Substitutions in a nanobody designed against an HPt domain-containing protein

The target was an HPt domain-containing protein from a Gammaproteobacteria bacterium: MGDQSESVAAQMAALREKYAKKLRGRVEEIQSHWETLQADWQPNLVEELHREAHTIAGTGLTFGFKQLGETARQLEHAIQPLSQSEQPPNEAQSQQIVTLISELQQAVEQSDE

The starting nanobody, numbered sequentially along its chain, was: QVQLQESGGGLEQPGGSLRLSCATSGVSFNALLLGWYRQAPGKQRELVATFINDDVAEYADFVEGRFTISRDNAKNTVYLQMNGLRPEDTAVYYCHALVRDPRTGEKYHYWGQGTQVTVSS

The predicted pose of the binder on its target:
């Protein structure tokens, strides 16, 4: 394998930049889907919300957005029982999710560098 | 130990198709990135397509619409379906994984041996 470390590092930086540009949109989608669910509980949309949180959790750590990734993992964990049970959340579960989405939005603002 | 082995390269005509395969071991589901790079003669290695988690993929701008990355986790295999091949797609295609050591947080790049794709001009 030839010495391609500088080229690969440049490609990784470009990939991170592409990811970062999409972060705000991904979190906006999460908020939008959650608002829809609060108005009209839809089990299939819960699964999409879970997938969105899962995506940010995995990719946040990949690209060095540690707080974002950790918060998204907590959100993913909070949603997982709801996607499996088909039941709407109780008040405590709902408040936890609201709080975690707010923290996720704040983490996106801090990771825009 | 991480091992990546590519297959499926060959000679094609412009507009033709190829499907590349990468058999993986030791990568499993703890890879941060898993995908494909390419290197043409005299050029630097460049990203083609990569999964950025187990479900979501990113593509280089030059690829959009022509190539599709996919994976079969039961077979520990990642694929690159290449359609609409052009002479400028001629390169060695490398399977790539970025794997994080959970103890130290260090990230390591792993590469396969490469498979040659040649599109006649």
């Amino acid at each position: 394998m030839g010495d391609q470390s500088e080229s690969v590092a440049a490609q990784m930086a470009a990939l991170r930049e592409k990811y970062a540009k999409k972060l705000r949109g991904r979190v906006e989608e999460i908020q939008s889907h959650w608002e829809t669910l609060q108005a009209d509980w839809q089990p299939n949309l819960v699964e999409e919300l879970h997938r969105e949180a899962h995506t940010i959790a995995g990719t946040g750590l990949t690209f060095g957005f540690k707080q974002l990734g950790e918060t998204a993992r907590q959100l993913e964990h909070a949603i997982q029982p709801l996607s499996q049970s088909e039941q709407p959340p109780n008040e405590a579960q709902s408040q936890q999710i609201v709080t975690l989405i707010s923290e996720l939005q704040q983490a996106v603002e801090q990771s825009d560098e | 130990q991480v091992q990546l082995q590519e297959s499926g390269g060959g000679l094609e005509q412009p507009g033709g198709s190829l499907r590349l395969s990468c058999a993986t071991s030791g990568v499993s589901f703890n890879a941060l990135l898993l995908g494909w790079y390419r290197q043409a003669p005299g050029k630097q290695r460049e990203l083609v397509a990569t999964f950025i988690n187990d479900d979501v993929a990113e593509y280089a701008d030059f690829v959009e619409g022509r190539f599709t990355i996919s994976r079969d986790n039961a077979k520990n295999t990642v694929y690159l379906q290449m359609n609409g091949l052009r002479p400028e797609d001629t390169a060695v295609y490398y399977c790539h994984a970025l794997v994080r050591d959970p103890r130290t947080g260090e990230k390591y790049h792993y590469w396969g041996q490469g498979t040659q794709v040649t599109v006649s001009s």

All structures and binding outcomes below were predicted by computation, not measured.

The first mutant was D54G/K107Q. In the binder, Asp54 (CDR2) had hydrogen-bonded to target His54, and Lys107 (CDR3) to the backbone of target Thr62. In a word, the prediction was worse, and the starting design remained the running best. Neither new residue kept a stable contact, so the loss of either bond may have been responsible.

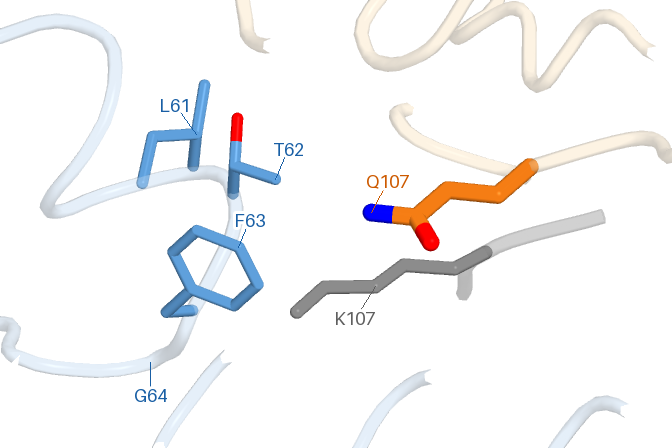
K107Q near target Leu61, Thr62, Phe63 and Gly64, with the old side chain gray, the new one orange and target residues blue. These views use one predicted model apiece and draw its polar contacts as dashes; the text goes by what most predictions agree on, which may be fewer bonds.

Y59W/K107N changed Lys107 along with Tyr59 (CDR2), whose backbone had hydrogen-bonded to target Lys18. In the modelling, the pair appeared to compromise binding. Trp59 only grazed Lys18, and Asn107 made no lasting contact. Like glutamine, asparagine may have been too short to reach the target backbone.

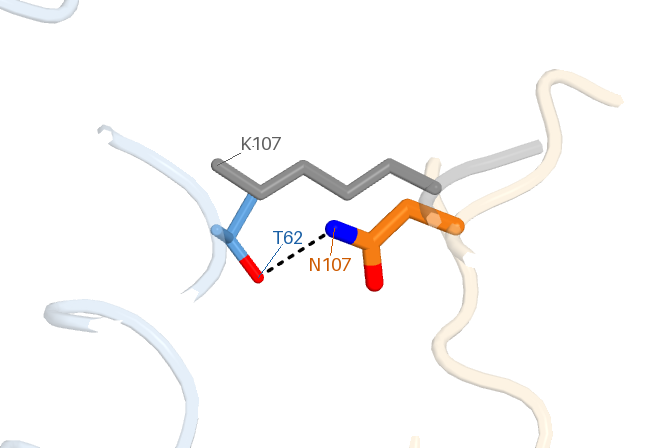
K107N near target Thr62, with the old binder superimposed on the new pose.

D54L/E58Y/Y59D replaced Asp54, Tyr59 and Glu58 (CDR2), which had rested against target Leu15 and formed a salt bridge with target Lys22. This mutant was predicted to underperform the running best. Tyr58 lay against target Leu15 and Lys18, but the salt bridge and the hydrogen bonds from binder positions 54 and 59 were gone. Nonpolar contact probably did not make up for them.

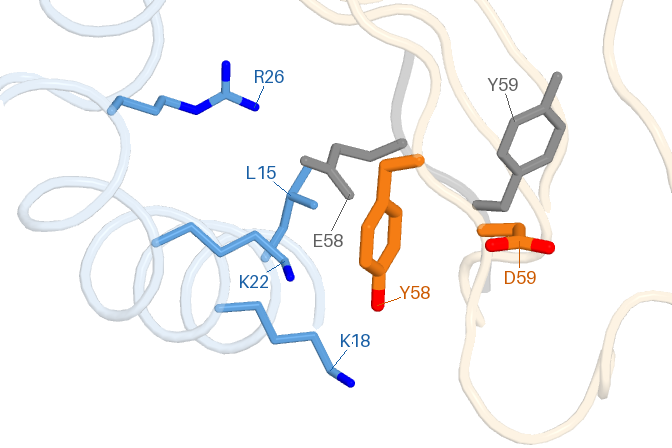
E58Y/Y59D near target Leu15, Lys18, Lys22 and Arg26.

In L32W/T50S/L98I, binder Leu32 (CDR1) had leaned on target Thr62, while Thr50 (CDR2) and Leu98 (CDR3) had only brushed target Leu15 and Met12, respectively. The computed verdict was far worse. No reliable binding arrangement emerged, so contacts could not explain the result, although tryptophan may have been too bulky beside Thr62.

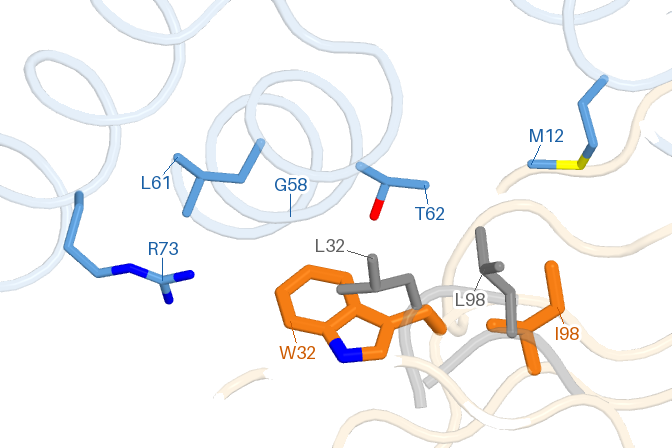
L32W and L98I near target Met12, Gly58, Leu61, Thr62 and Arg73.

K107R changed only the lysine that had bonded to the backbone of target Thr62. The substitution appeared to boost predicted binding and was carried forward. Arg107 hydrogen-bonded to the backbones of target Leu61 and Thr62 and lay against Thr62. Its long side chain and broad guanidinium group probably suited these backbone oxygens. Elsewhere, binder Glu58 gained a salt bridge with target Arg26, while binder Asp54 lost its hydrogen bond.

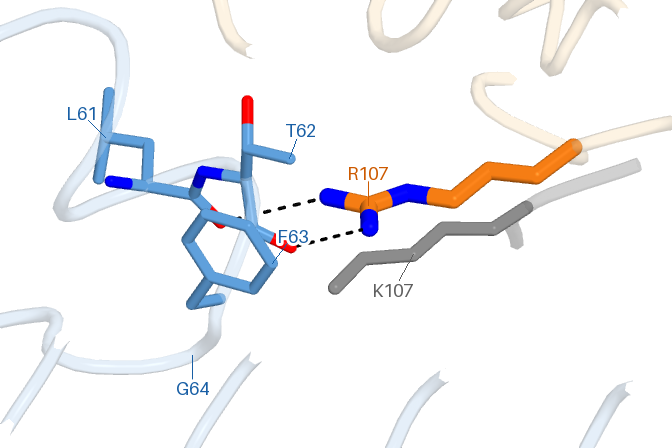
K107R near target Leu61, Thr62, Phe63 and Gly64.

D55F/L98F altered Asp55 (CDR2) and Leu98, which had been in marginal contact with target Arg51 and Met12, respectively. The binder with these substitutions was predicted to fall short of the running best. Phe98 settled against Met12, but Phe55 only skimmed target His54, and binder Arg107 no longer lay against target Thr62. The rings may have shifted the loops for little return.

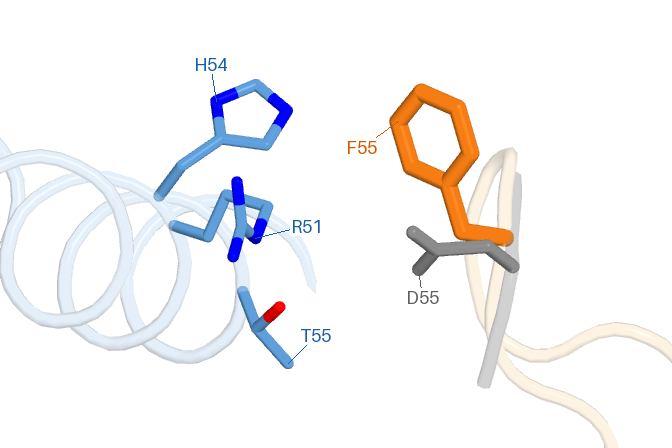
D55F near target Arg51, His54 and Thr55.

A31I/N53Y/D101N replaced Asn53 (CDR2), which had touched target Thr59, plus Ala31 (CDR1) and Asp101 (CDR3), which had no persistent contacts. Put briefly, the prediction was better, and all three substitutions entered the running best. Tyr53 spread across target His54, Gly58 and Thr59, while Ile31 and Asn101 stayed clear. Binder Val56 met target Arg26, which lost its salt bridge. Glycine leaves room on a helix for a ring, making Tyr53 a plausible contributor, though its effect was not isolated.

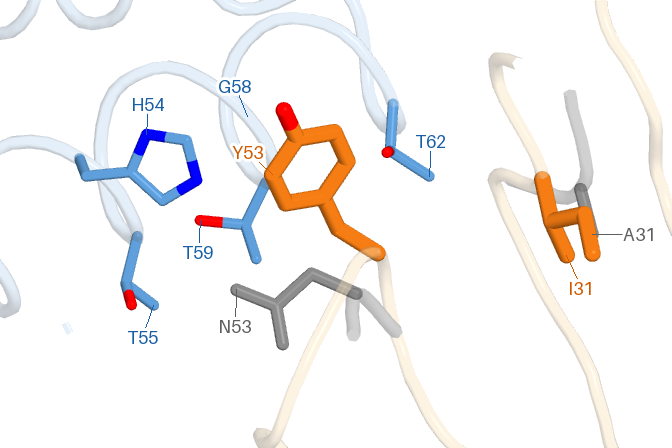
N53Y and A31I, with target His54, Thr55, Gly58, Thr59 and Thr62.

L32I/L98I exchanged the leucine resting on target Thr62 and the one grazing target Met12. In the calculations, it appeared to compromise binding severely. Ile98 pressed against Met12, but Ile32 scarcely reached Thr62, and binder Leu33 and Thr50 lost target Leu15. Isoleucine branches closer to the backbone than leucine, which may have changed how the binder sat.

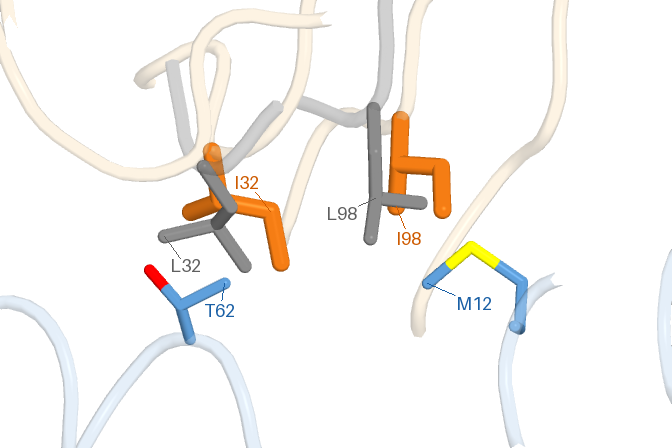
L32I/L98I near target Met12 and Thr62.

F29S/D54E changed Phe29 (CDR1), which had no regular target contact, and Asp54, by then only brushing target His54. This mutant was predicted to outbind the running best and replaced it. Glu54 hydrogen-bonded to the histidine and lay against it, while Ser29 stayed off the target. The extra methylene probably brought the carboxylate within reach, although a contribution from Ser29 could not be excluded.

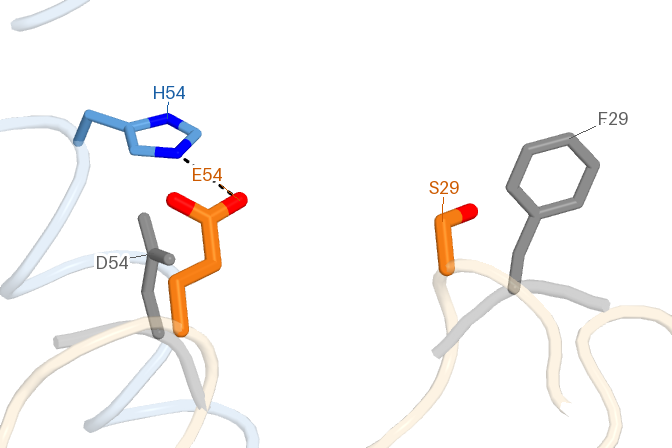
D54E and F29S, with target His54.

In L33I/Y53I/R107D, binder Leu33 (CDR1) had contacted target Met12, Leu15 and Thr62. Tyr53 had covered target His54, Gly58 and Thr59, and Arg107 had bonded to the target backbone. In short, the prediction was far worse. Ile33 lost Leu15, Ile53 traded His54 for target Thr55, and binder Glu54 also let go of His54. Asp107 made no stable contact, probably because a short carboxylate cannot donate hydrogen bonds to backbone oxygens.

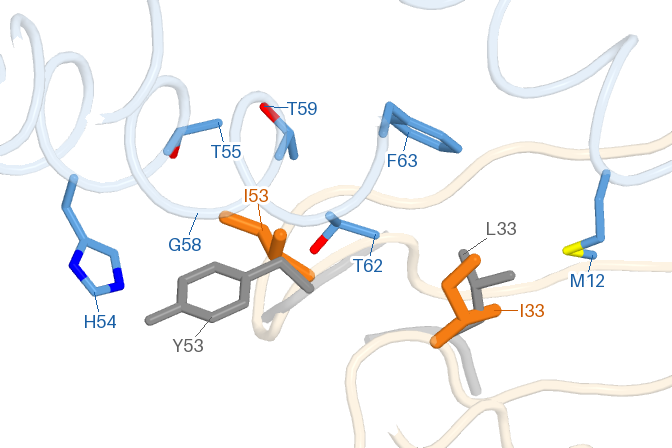
Y53I and L33I near target Met12, His54, Thr55, Gly58, Thr59, Thr62 and Phe63.

L32F replaced the leucine that had been lying against target Leu61 and Thr62. By prediction, it appeared to weaken binding. Phe32 only skimmed Thr62, and binder Leu33 and Ile52 lost their side-chain packing there despite new hydrogen bonds from CDR2. The site seemed to favor leucine's shape rather than hydrophobic bulk.

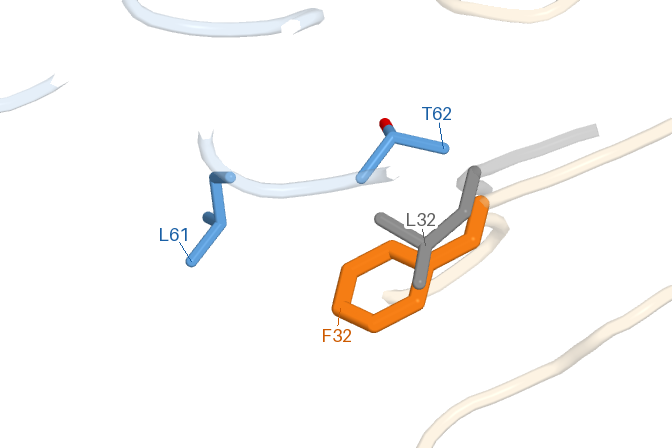
L32F near target Leu61 and Thr62.

L32I/I52M/V56L changed Leu32 and two CDR2 residues: Ile52 had nestled among target Leu15, Thr59, Thr62 and Phe63, and Val56 against target Arg26 and Thr59. The mutant was predicted to underperform the running best by a wide margin. Ile32 kept only Thr62, Met52 lost both threonines, and Leu56 made just glancing contacts. Each swap preserved hydrophobicity, suggesting that shape mattered.

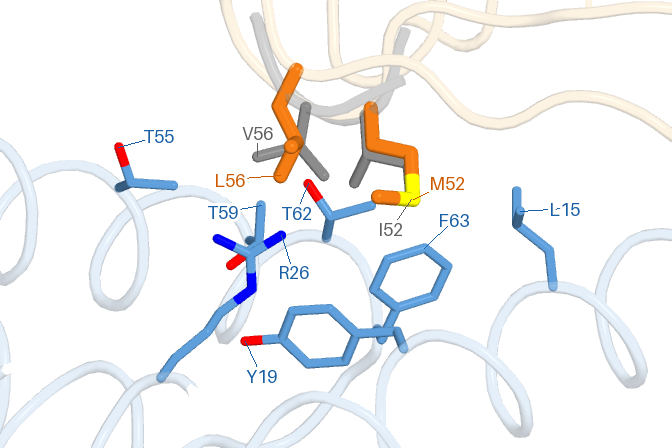
I52M/V56L near target Leu15, Tyr19, Arg26, Thr55, Thr59, Thr62 and Phe63.

Y53G removed the ring that had covered target His54, Gly58 and Thr59. The one-word prediction was worse. Gly53 made only a faint contact with target Thr62, and binder Glu54 no longer lay against target His54. This single substitution supported a role for the tyrosine, although glycine may also have loosened the loop.

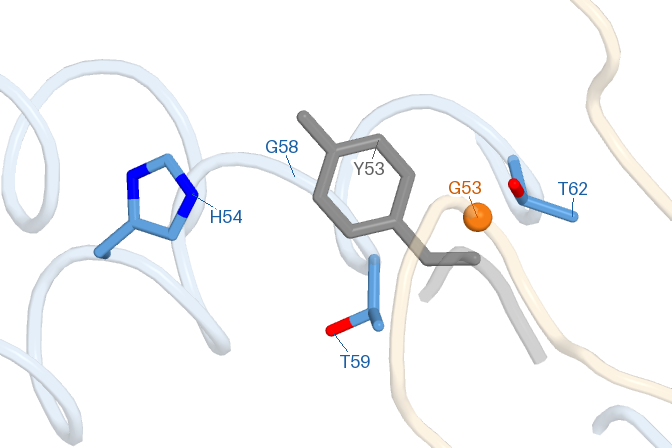
Y53G near target His54, Gly58, Thr59 and Thr62.

L98I alone altered the leucine at the edge of target Met12. In the modelling, it appeared to impair binding. Ile98 made firmer contact with Met12, but binder Leu32 lost target Thr62, and binder Leu33 and Thr50 lost target Leu15. As with the earlier Phe98 and Ile98 mutants, closer contact with Met12 may have come at the expense of packing elsewhere.

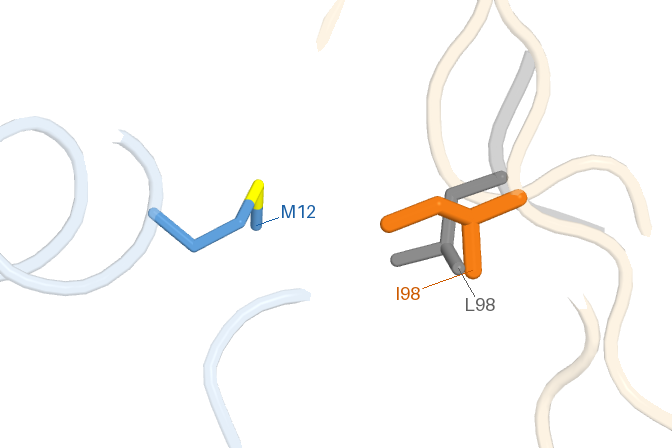
L98I near target Met12.

I52R/E54F/L98M replaced Ile52 in its largely nonpolar site by target Leu15 and Phe63, Glu54 at target His54, and Leu98 near target Met12. This binder was predicted to fall far below the running best. No dependable model of the complex resulted, leaving the cause uncertain. Burying a charge at binder position 52 was one plausible problem.

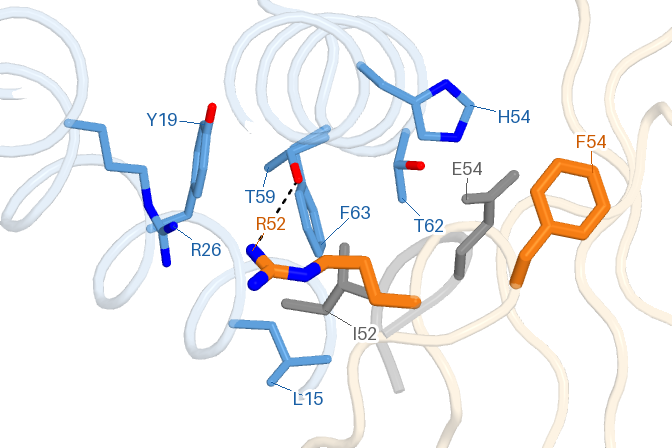
I52R/E54F near target Leu15, Tyr19, Arg26, His54, Thr59, Thr62 and Phe63.

I52T/Y59K/H109P changed Ile52, Tyr59 with its backbone bond to target Lys18, and His109 (CDR3), which had rested on target Met12. Summed up, the prediction was far worse. Thr52 touched target Phe63 and formed a backbone hydrogen bond with target Thr62, but lost target Leu15 and Thr59. Lys59 hardly met Lys18, and Pro109 left Met12. Reduced nonpolar packing, like charges and proline's rigid backbone could each have contributed.

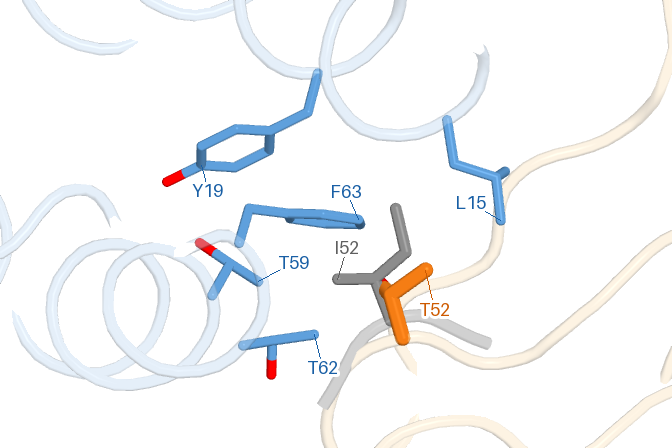
I52T near target Leu15, Tyr19, Thr59, Thr62 and Phe63.

Y53F/E54M replaced the neighboring binder residues that had both engaged target His54, Tyr53 through packing and Glu54 also through a hydrogen bond. The pair appeared to reduce predicted binding sharply. Phe53 kept target His54 and Gly58 but lost target Thr59, and Met54 held no contact. Losing the carboxylate was a likely cause, though the missing tyrosine hydroxyl may also have mattered.

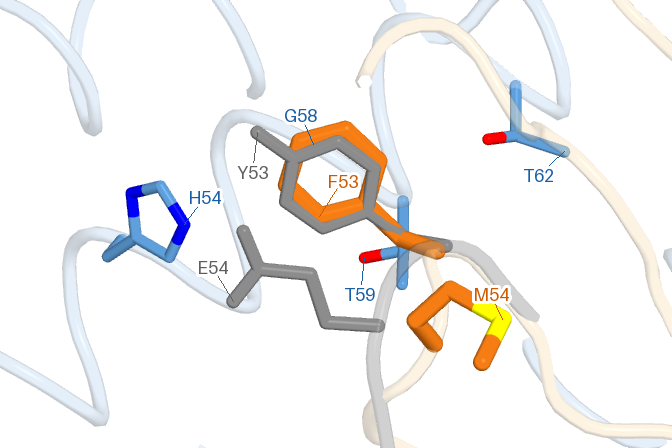
Y53F/E54M near target His54, Gly58, Thr59 and Thr62.

The best design overall carried F29S/A31I/N53Y/D54E/D101N/K107R. It was predicted to bind far better than the start, and its interface was modelled with confidence. Its sequence was: QVQLQESGGGLEQPGGSLRLSCATSGVSSNILLLGWYRQAPGKQRELVATFIYEDVAEYADFVEGRFTISRDNAKNTVYLQMNGLRPEDTAVYYCHALVRNPRTGERYHYWGQGTQVTVSS

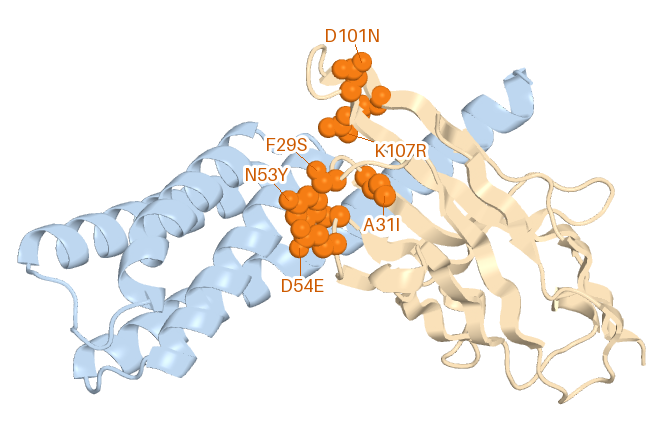
The final complex, with the target pale blue, the binder pale orange and side chains that differ from the start as orange spheres.

The predictions favored a closely fitted aliphatic core, with binder Leu32, Leu33 and Ile52 covering target Met12, Leu15, Thr59, Leu61, Thr62 and Phe63. Around it, they favored tyrosine at binder position 53 over target Gly58, glutamate at 54 to reach target His54, and arginine at 107 for the backbone of target Leu61 and Thr62. Binder Glu58 and Asp61 supplied negative charges for target Lys22 and Lys18, while framework residues Tyr37, Gln44, Arg45, Leu47 and Trp111 lined the target from Gln4 to Leu15, although none of these was tested alone.

The predictions disfavored aromatic or differently branched replacements for binder Leu32 and changes to Leu98, even those that added contact with target Met12. Mutants that replaced binder Ile52 or Tyr59, removed the acid at 54 or shortened the side chain at 107 also fared worse, always in combination with other substitutions. Overall, the models favored preserving the shape of the core and giving the polar side chains at its rim enough length to reach their partners.